The target is a site-specific integrase from Leuconostoc.

Target sequence: MQNYLDAQEFERLQDYLYSIIEKADRFHLLVLIAIETGARYGELLALTRPDFDLIKQEVSITKSYSSGAKMVTKPKNKSSIRVIPIFSRLTKTMTNYFNKNDELNLFSYWSNQTVQNNLRRMLKSAGAHQIRFHGLRHSHVSYLLHNGVDIDYISKRVGHSNIGITLSVVYSHMLKEKEQTQRELALNLSG

Starting minibinder: MSPLRRIVRYIRLIVDLRIHLRGNPDDRRAQRRRRRLKAELRDLFEANGQGDQWEPTRRFLES

Structure prediction before any mutation:
Amino acid sequence: MQNYLDAQEFERLQDYLYSIIEKADRFHLLVLIAIETGARYGELLALTRPDFDLIKQEVSITKSYSSGAKMVTKPKNKSSIRVIPIFSRLTKTMTNYFNKNDELNLFSYWSNQTVQNNLRRMLKSAGAHQIRFHGLRHSHVSYLLHNGVDIDYISKRVGHSNIGITLSVVYSHMLKEKEQTQRELALNLSG
Amino acid sequence: MSPLRRIVRYIRLIVDLRIHLRGNPDDRRAQRRRRRLKAELRDLFEANGQGDQWEPTRRFLES
């Protein structure tokens, strides 16, 4: 199985999370923000209340939690610093969250295993196949590509400093397209 | 054409040659063309300030 969700699975996870988010824990909020922004795990863990401008409907990505250093650091490349527009559903969710919670930091610095175990349960609940947490970022890219979003915009959104994620997803789509074409040609010859 | 779109175009050409070579493994002109396109793609990464992305890209192009 590929390490990202197809479009139907992505929508099922999205709908599942929004349906329960008002009563859900911070692991669900972490995953929701991940699928809506494509941000890296460390960038998500470093999010604080001032990063959200809910009037402009934006989140600022300016810092990252480094598990090696066990501290929040600034990105090595300025192109990783970015402002991501967020959709109205997420804006409403964050508005409700900040009305109930005054804490500066949204998240604890959980272990990768802890977050992965929680993700496994959410994917099962959404009827989606199992992926690693980093696959949520691939899923964001794949979903935008599926819906015809411009590749340069996608790259800007997920951070230009590492175009490799965008390229790996594009490559996977190219291989699937080629395989589907060969299957169709073979079936047409036999029919 | 944006630099990213140029990179994607090169990747498309390289993928097409990989598929062609599966059915035509002894096509030496296609083999040389594929090697040349990879070298040009590497140069395009360097020119775009994305040189650190070449090795990850080369790796998935070969998978």

Every structure and binding outcome here is a computational prediction, and none comes from an assay.

Our first mutant is F45M, and computed binding stays about the same. F45, on the binder's second helix, rests against the target's L167, which methionine only grazes. Meanwhile the binder's I11 trades contact with the target's M174 for Y171. (All residues with three-digit numbers are the target's.) A flexible, nonpolar side chain seems tolerable at position 45, but the starting sequence remains our working design.

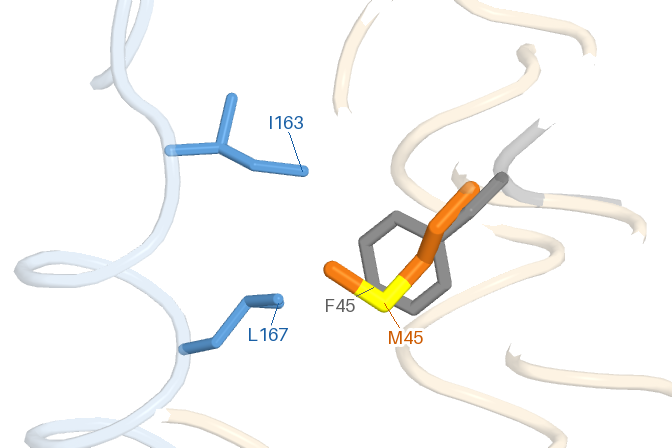
F45M near the target's I163 and L167, with the old side chain gray, the new one orange and target residues blue. Throughout, dashed lines are the polar contacts of just the one model drawn; the description keeps to bonds found in a majority of the models.

Next is R5K+F45W, which brings a large predicted loss. R5, on the first helix, forms salt bridges with the target's D150 and D152, while F45 meets L167. The mutant cannot be placed reliably on the target, so we have no new contacts to inspect. Lysine keeps the charge and tryptophan adds bulk, which makes crowding at 45 plausible, but this pair alone cannot tell us which change is responsible.

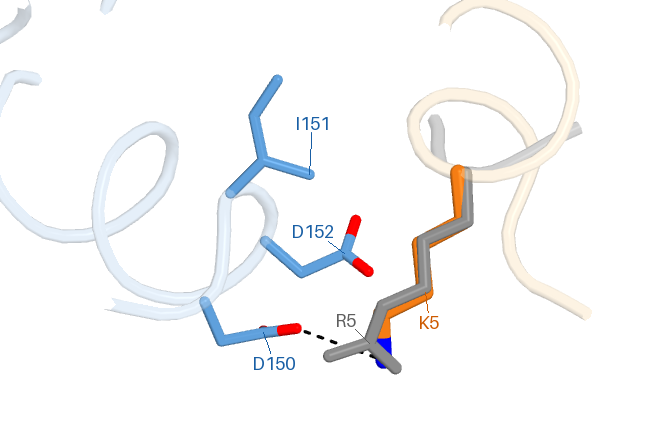
R5K beside the target's D150, I151 and D152.

With V8F, computed binding goes down sharply. The valine, on the first helix, sits against the target's V170, and with phenylalanine no dependable complex emerges. Both side chains are hydrophobic, so the likely problem is size: a rigid ring may hold the helices apart where a small residue lets them meet.

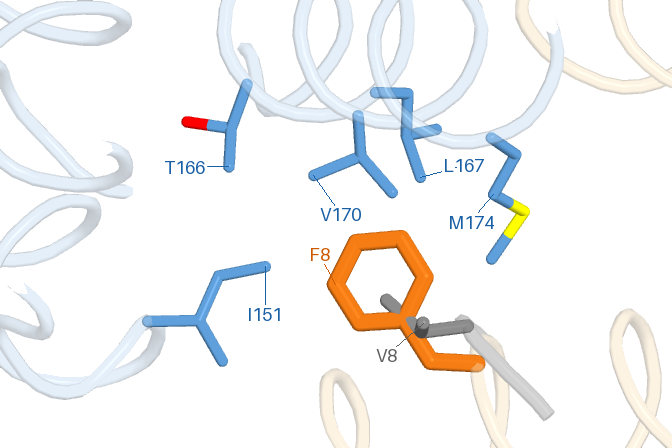
V8F among the target's I151, T166, L167, V170 and M174.

Now take I11M, which is predicted to improve binding. Isoleucine at this first-helix position touches the target's L167 and M174. Methionine keeps both and also reaches Y171, while the binder's R5 picks up contact with I151. A longer, unbranched side chain can probably follow this nonpolar surface more closely. We carry M11 into the working design.

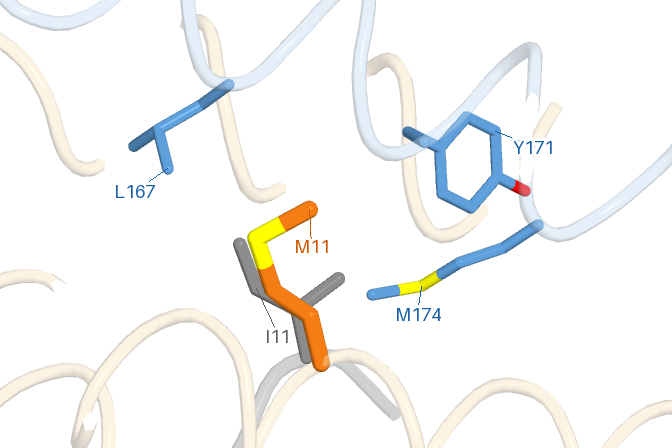
I11M with the target's L167, Y171 and M174.

For S2G+I7V, the predicted effect is negative. Glycine removes the hydrogen bond from S2, in the binder's opening loop, to the target's D152. On the first helix, valine at 7 still meets L167, as isoleucine did. The binder's neighbouring residues adjust: L4 gains a backbone hydrogen bond to D152 and exchanges L167 for I163, while R5 loses I151 and its salt bridge to D152. The start of the helix may be seated less well, through either change or both.

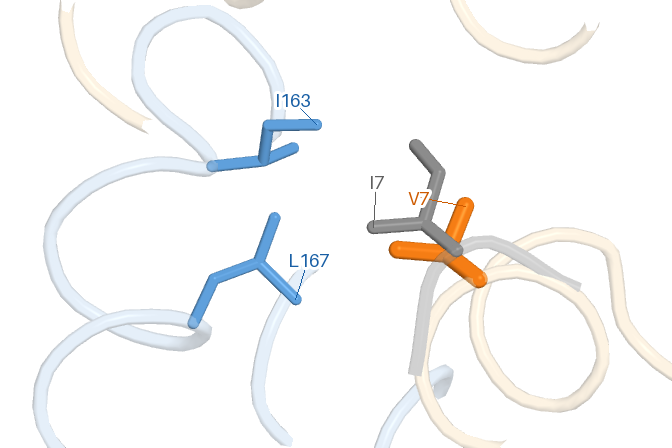
I7V near the target's I163 and L167.

V15A makes the modelled interaction much weaker. Valine here, on the first helix, leans on the target's Y171, and alanine touches both Y171 and K178, so the local contacts do not explain the loss. Elsewhere the binder's V8 gains M174, but hydrogen bonds from Q50 to the target's H160 backbone and from the F60 backbone to Y171 disappear. Perhaps alanine fills too little space and the binder shifts in response.

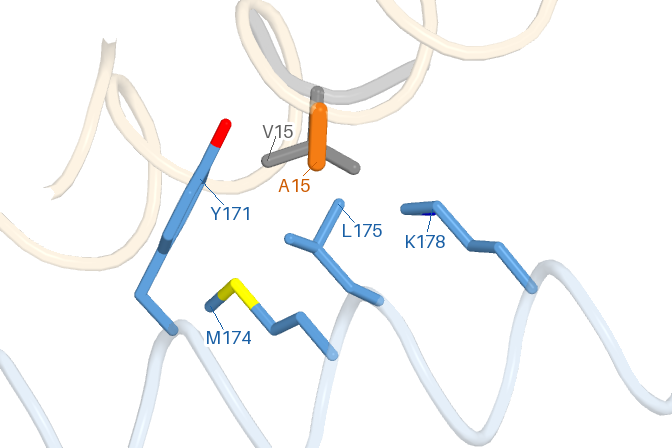
V15A facing the target's Y171, M174, L175 and K178.

We turn to F60P+L61R, which is predicted to impair binding severely. On the third helix, F60 lies against the target's L167, S168 and Y171 and makes that backbone hydrogen bond, and L61 also touches Y171. The mutant has no trustworthy bound arrangement. Proline tends to disrupt a helix, and arginine puts a charge where a nonpolar side chain was, so either could be the cause.

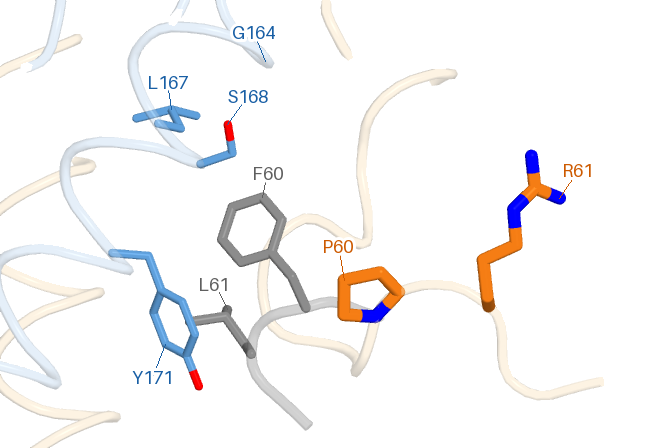
F60P+L61R overlaid on the earlier design's pose, with the target's G164, L167, S168 and Y171.

F45W+S63A gives a large predicted loss. Before the changes, F45 contacts the target's L167 and S63, at the binder's tail, merely brushes Y171. Afterwards the binder's position is too uncertain to read. Both mutants containing F45W have behaved this way, which suggests that tryptophan is too bulky here, although neither tests it alone.

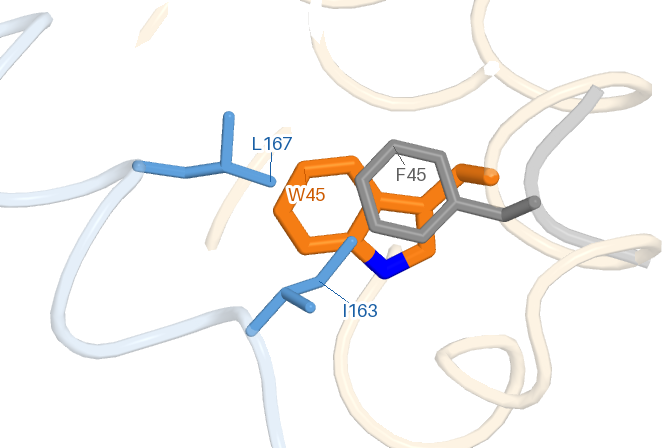
F45W beside the target's I163 and L167.

With Q50Y+F60L, computed binding goes up. Both positions are on the third helix. Tyrosine keeps glutamine's contact with the target's I163 but gives up the hydrogen bond to the H160 backbone. Leucine keeps S168, Y171 and the backbone hydrogen bond, but leaves L167. The binder's L4 also loses L167, and R5 loses I151, so the contacts offer no clear explanation. Tyrosine may cover I163 better, or leucine may fit more easily. The two enter the working design together.

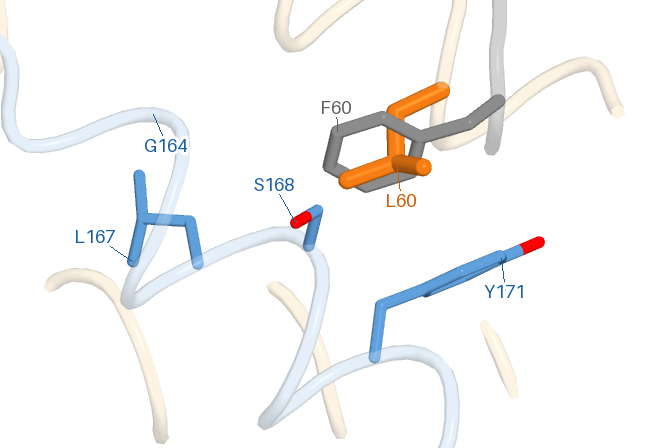
F60L with the target's G164, L167, S168 and Y171.

The mutant S2H+T57F is predicted to impair binding. Histidine preserves serine's hydrogen bond to the target's D152 and also presses against that residue. On the third helix, phenylalanine reaches L167, which threonine hardly did. The binder's M11 adds V170, and Q53 adds hydrogen bonds to the target backbone at S161 and I163. None of this accounts for the loss, and it shows that a design can gain contacts and still fare worse.

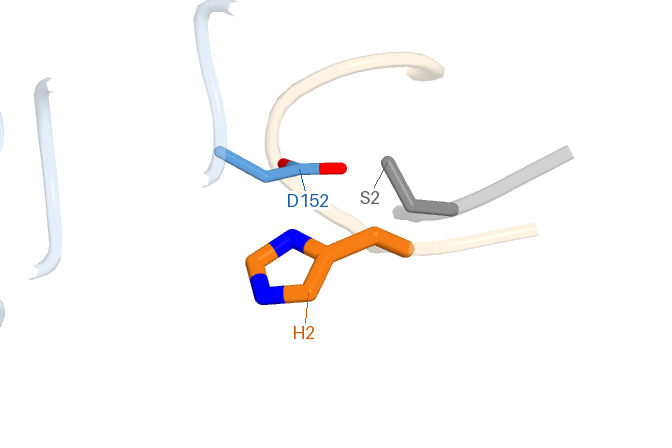
S2H next to the target's D152.

For Q53E+L60I, the modelled interaction gets weaker. Glutamate at 53, on the third helix, touches the target's I163 just as glutamine did. Isoleucine at 60 retains S168 and Y171 but loses the backbone hydrogen bond to Y171. A charge beside a nonpolar residue could be costly, and so could isoleucine, which branches close to the backbone and suits a helix less well than leucine.

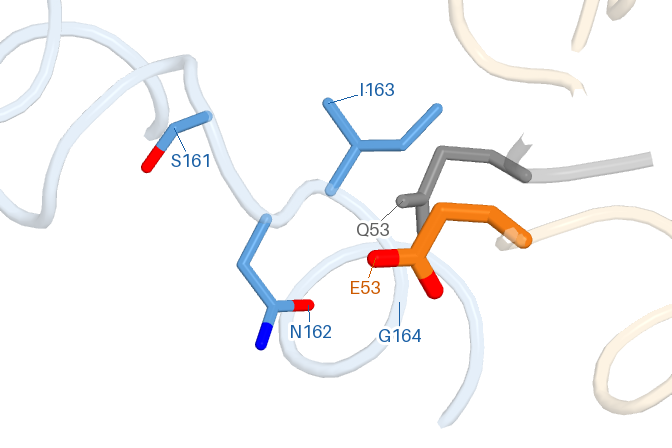
Q53E alongside the target's S161, N162, I163 and G164.

Now consider L4I+D16K, whose predicted effect is strongly negative. Both changes are on the first helix. Isoleucine at 4 keeps the target's I151 and swaps D152 for T166. D16 had a salt bridge with the target's K178, whereas lysine finds no lasting partner. Replacing that attraction with a like charge is the natural suspect, though L4I may contribute.

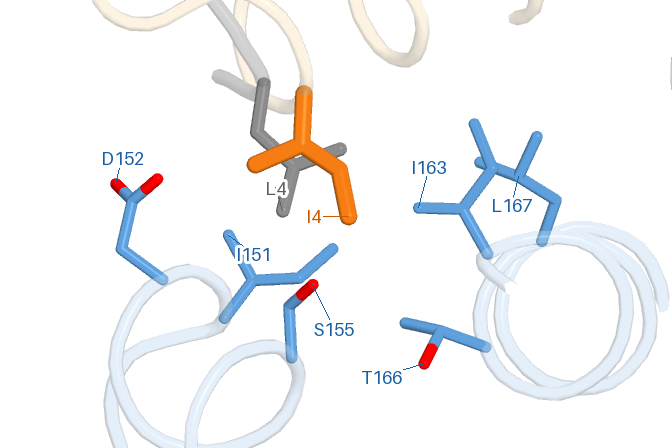
L4I among the target's I151, D152, S155, I163, T166 and L167.

L61V brings a predicted loss. Leucine and valine both contact the target's Y171, and the binder's Q53 even gains a hydrogen bond to the G164 backbone. The contacts leave the result unexplained, but the shorter valine may cover the tyrosine ring less fully.

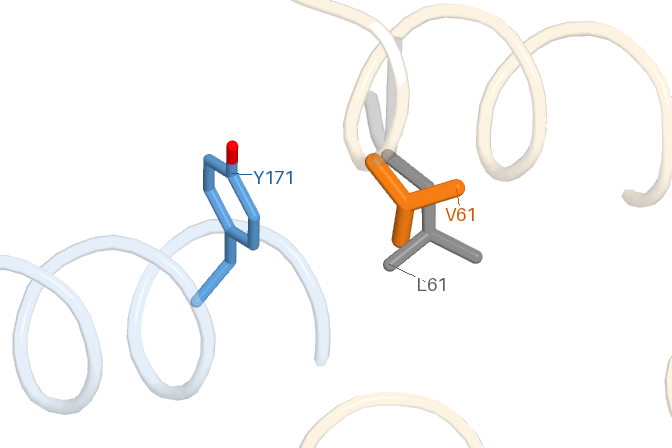
L61V beside the target's Y171.

With L60N, computed binding goes down. Asparagine holds on to the target's Y171, backbone hydrogen bond included, but loses S168. The binder's L4 regains L167, and Q53 forms hydrogen bonds to the backbone of S161 and I163, evidently without making up the difference. Since this change comes alone, we can reasonably infer that the site prefers leucine's nonpolar surface to a polar amide of similar size.

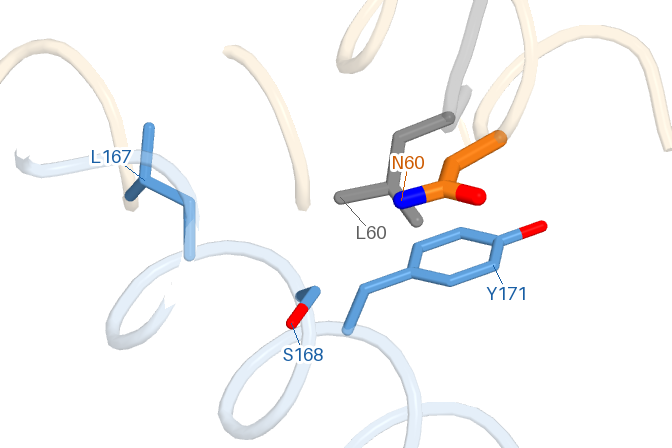
L60N near the target's L167, S168 and Y171.

Next is R5K+V15L, and the modelled interaction gets stronger. In the working design, R5 pairs only with the target's D150, whereas lysine bridges to both D150 and D152 and touches I151. Valine at 15 met only Y171, while leucine extends to M174, L175 and K178 as well. Elsewhere in the binder, L4 gains L167, M11 loses M174, and L60 loses its backbone hydrogen bond, which is apparently dispensable.

Better filling at 15 would agree with the loss we saw for alanine, but lysine may share the credit. Its presence here also strengthens the suspicion that tryptophan was the trouble in R5K+F45W. K5 and L15 both join the working design.

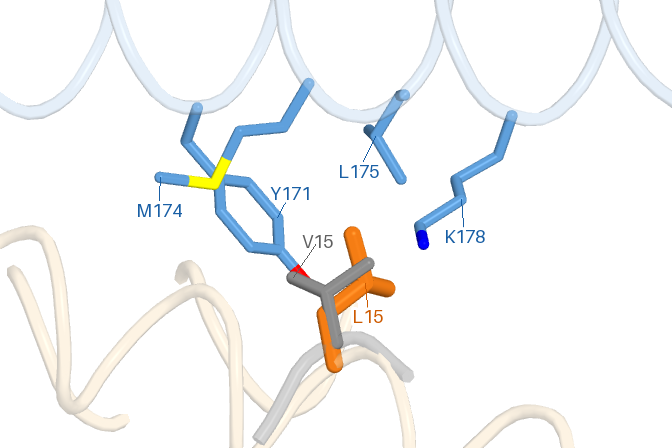
V15L facing the target's Y171, M174, L175 and K178.

Y50F+L60V is predicted to impair binding. Without the hydroxyl, the ring at 50 still lies against the target's I163. Valine at 60 keeps Y171 but loses S168, as asparagine did, and the binder's R12 comes close to the like-charged K178. Reduced reach at 60 is a plausible cause, though we cannot separate it from the missing hydroxyl.

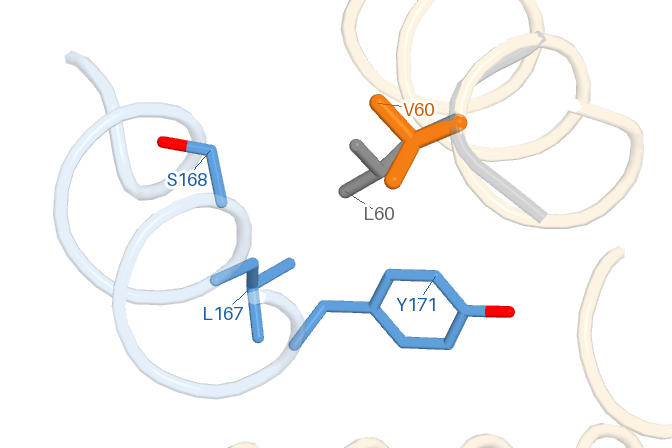
L60V with the target's L167, S168 and Y171.

I19V leaves predicted binding essentially unchanged. Isoleucine, late in the first helix, touches the target's K178, and valine makes no persistent contact. That interaction therefore seems to contribute little. The working design keeps I19.

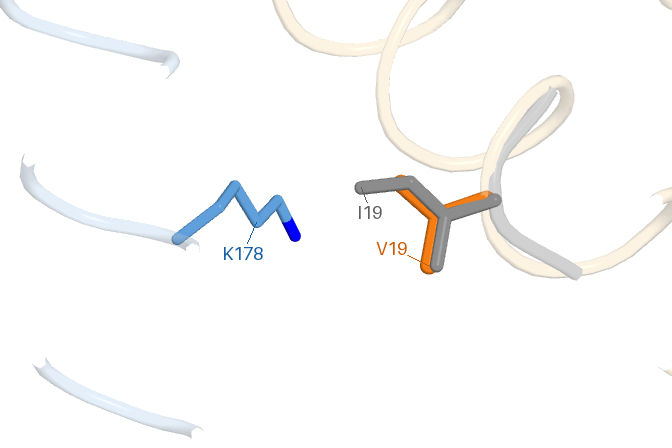
I19V near the target's K178.

For K5S+L60F, the predicted effect is negative. Serine offers a hydrogen bond to the target's D152 in place of lysine's salt bridges and its contact with I151. Phenylalanine adds L167 to the S168 and Y171 that leucine touched, and the binder's Q53 gains hydrogen bonds to the backbone of S161, I163 and G164. The lost charge may outweigh these additions, or phenylalanine may itself fit less well than leucine.

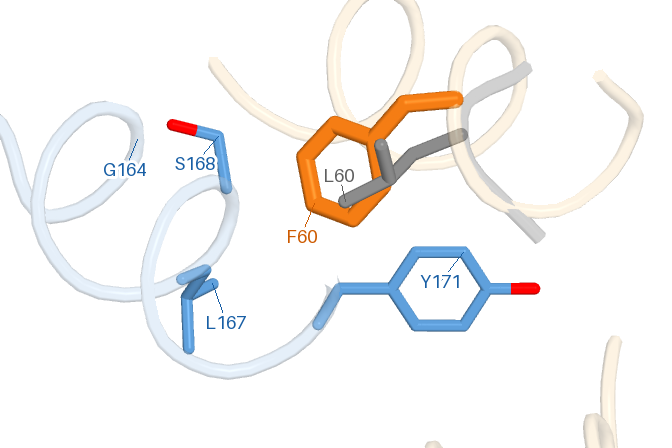
L60F beside the target's G164, L167, S168 and Y171.

So the best design overall carries R5K+I11M+V15L+Q50Y+F60L. Its predicted binding is far better than that of the starting design, and its interface is modelled with confidence.

Final sequence: MSPLKRIVRYMRLILDLRIHLRGNPDDRRAQRRRRRLKAELRDLFEANGYGDQWEPTRRLLES

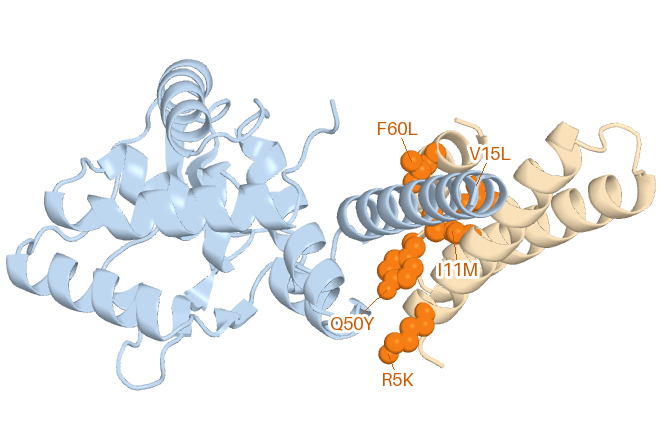
The whole final complex, with the target pale blue, the binder pale orange and the side chains that differ from the start as orange spheres.

What does this target want from a binder? The predictions favor well-fitted hydrophobic side chains over its I163, L167, V170, Y171 and M174. On the binder's first helix, that means a small valine at 8, a flexible methionine at 11 and a leucine at 15, supported by L4 and I7. The second helix contributes phenylalanine at 45, where methionine does about as well. On the third, they favor leucines at 60 and 61 against Y171, with tyrosine at 50 over I163, although Y50 and L60 were gained only as a pair, as were K5 and L15.

Around this patch, the predictions favor complementary charges: the binder's K5 against the target's D150 and D152, R12 against E177, and D16 against K178, with S2 hydrogen bonding to D152. They argue against phenylalanine at 8, alanine at 15, asparagine at 60 and valine at 61. Less directly, because the changes came in pairs, they also discourage tryptophan at 45, removing the charge at 5, reversing it at 16, arginine at 61, and proline, isoleucine or valine at 60. Extra hydrogen bonds from Q53 to the target's backbone never accompany a predicted gain, so side-chain size, shape and charge appear to be the better guides.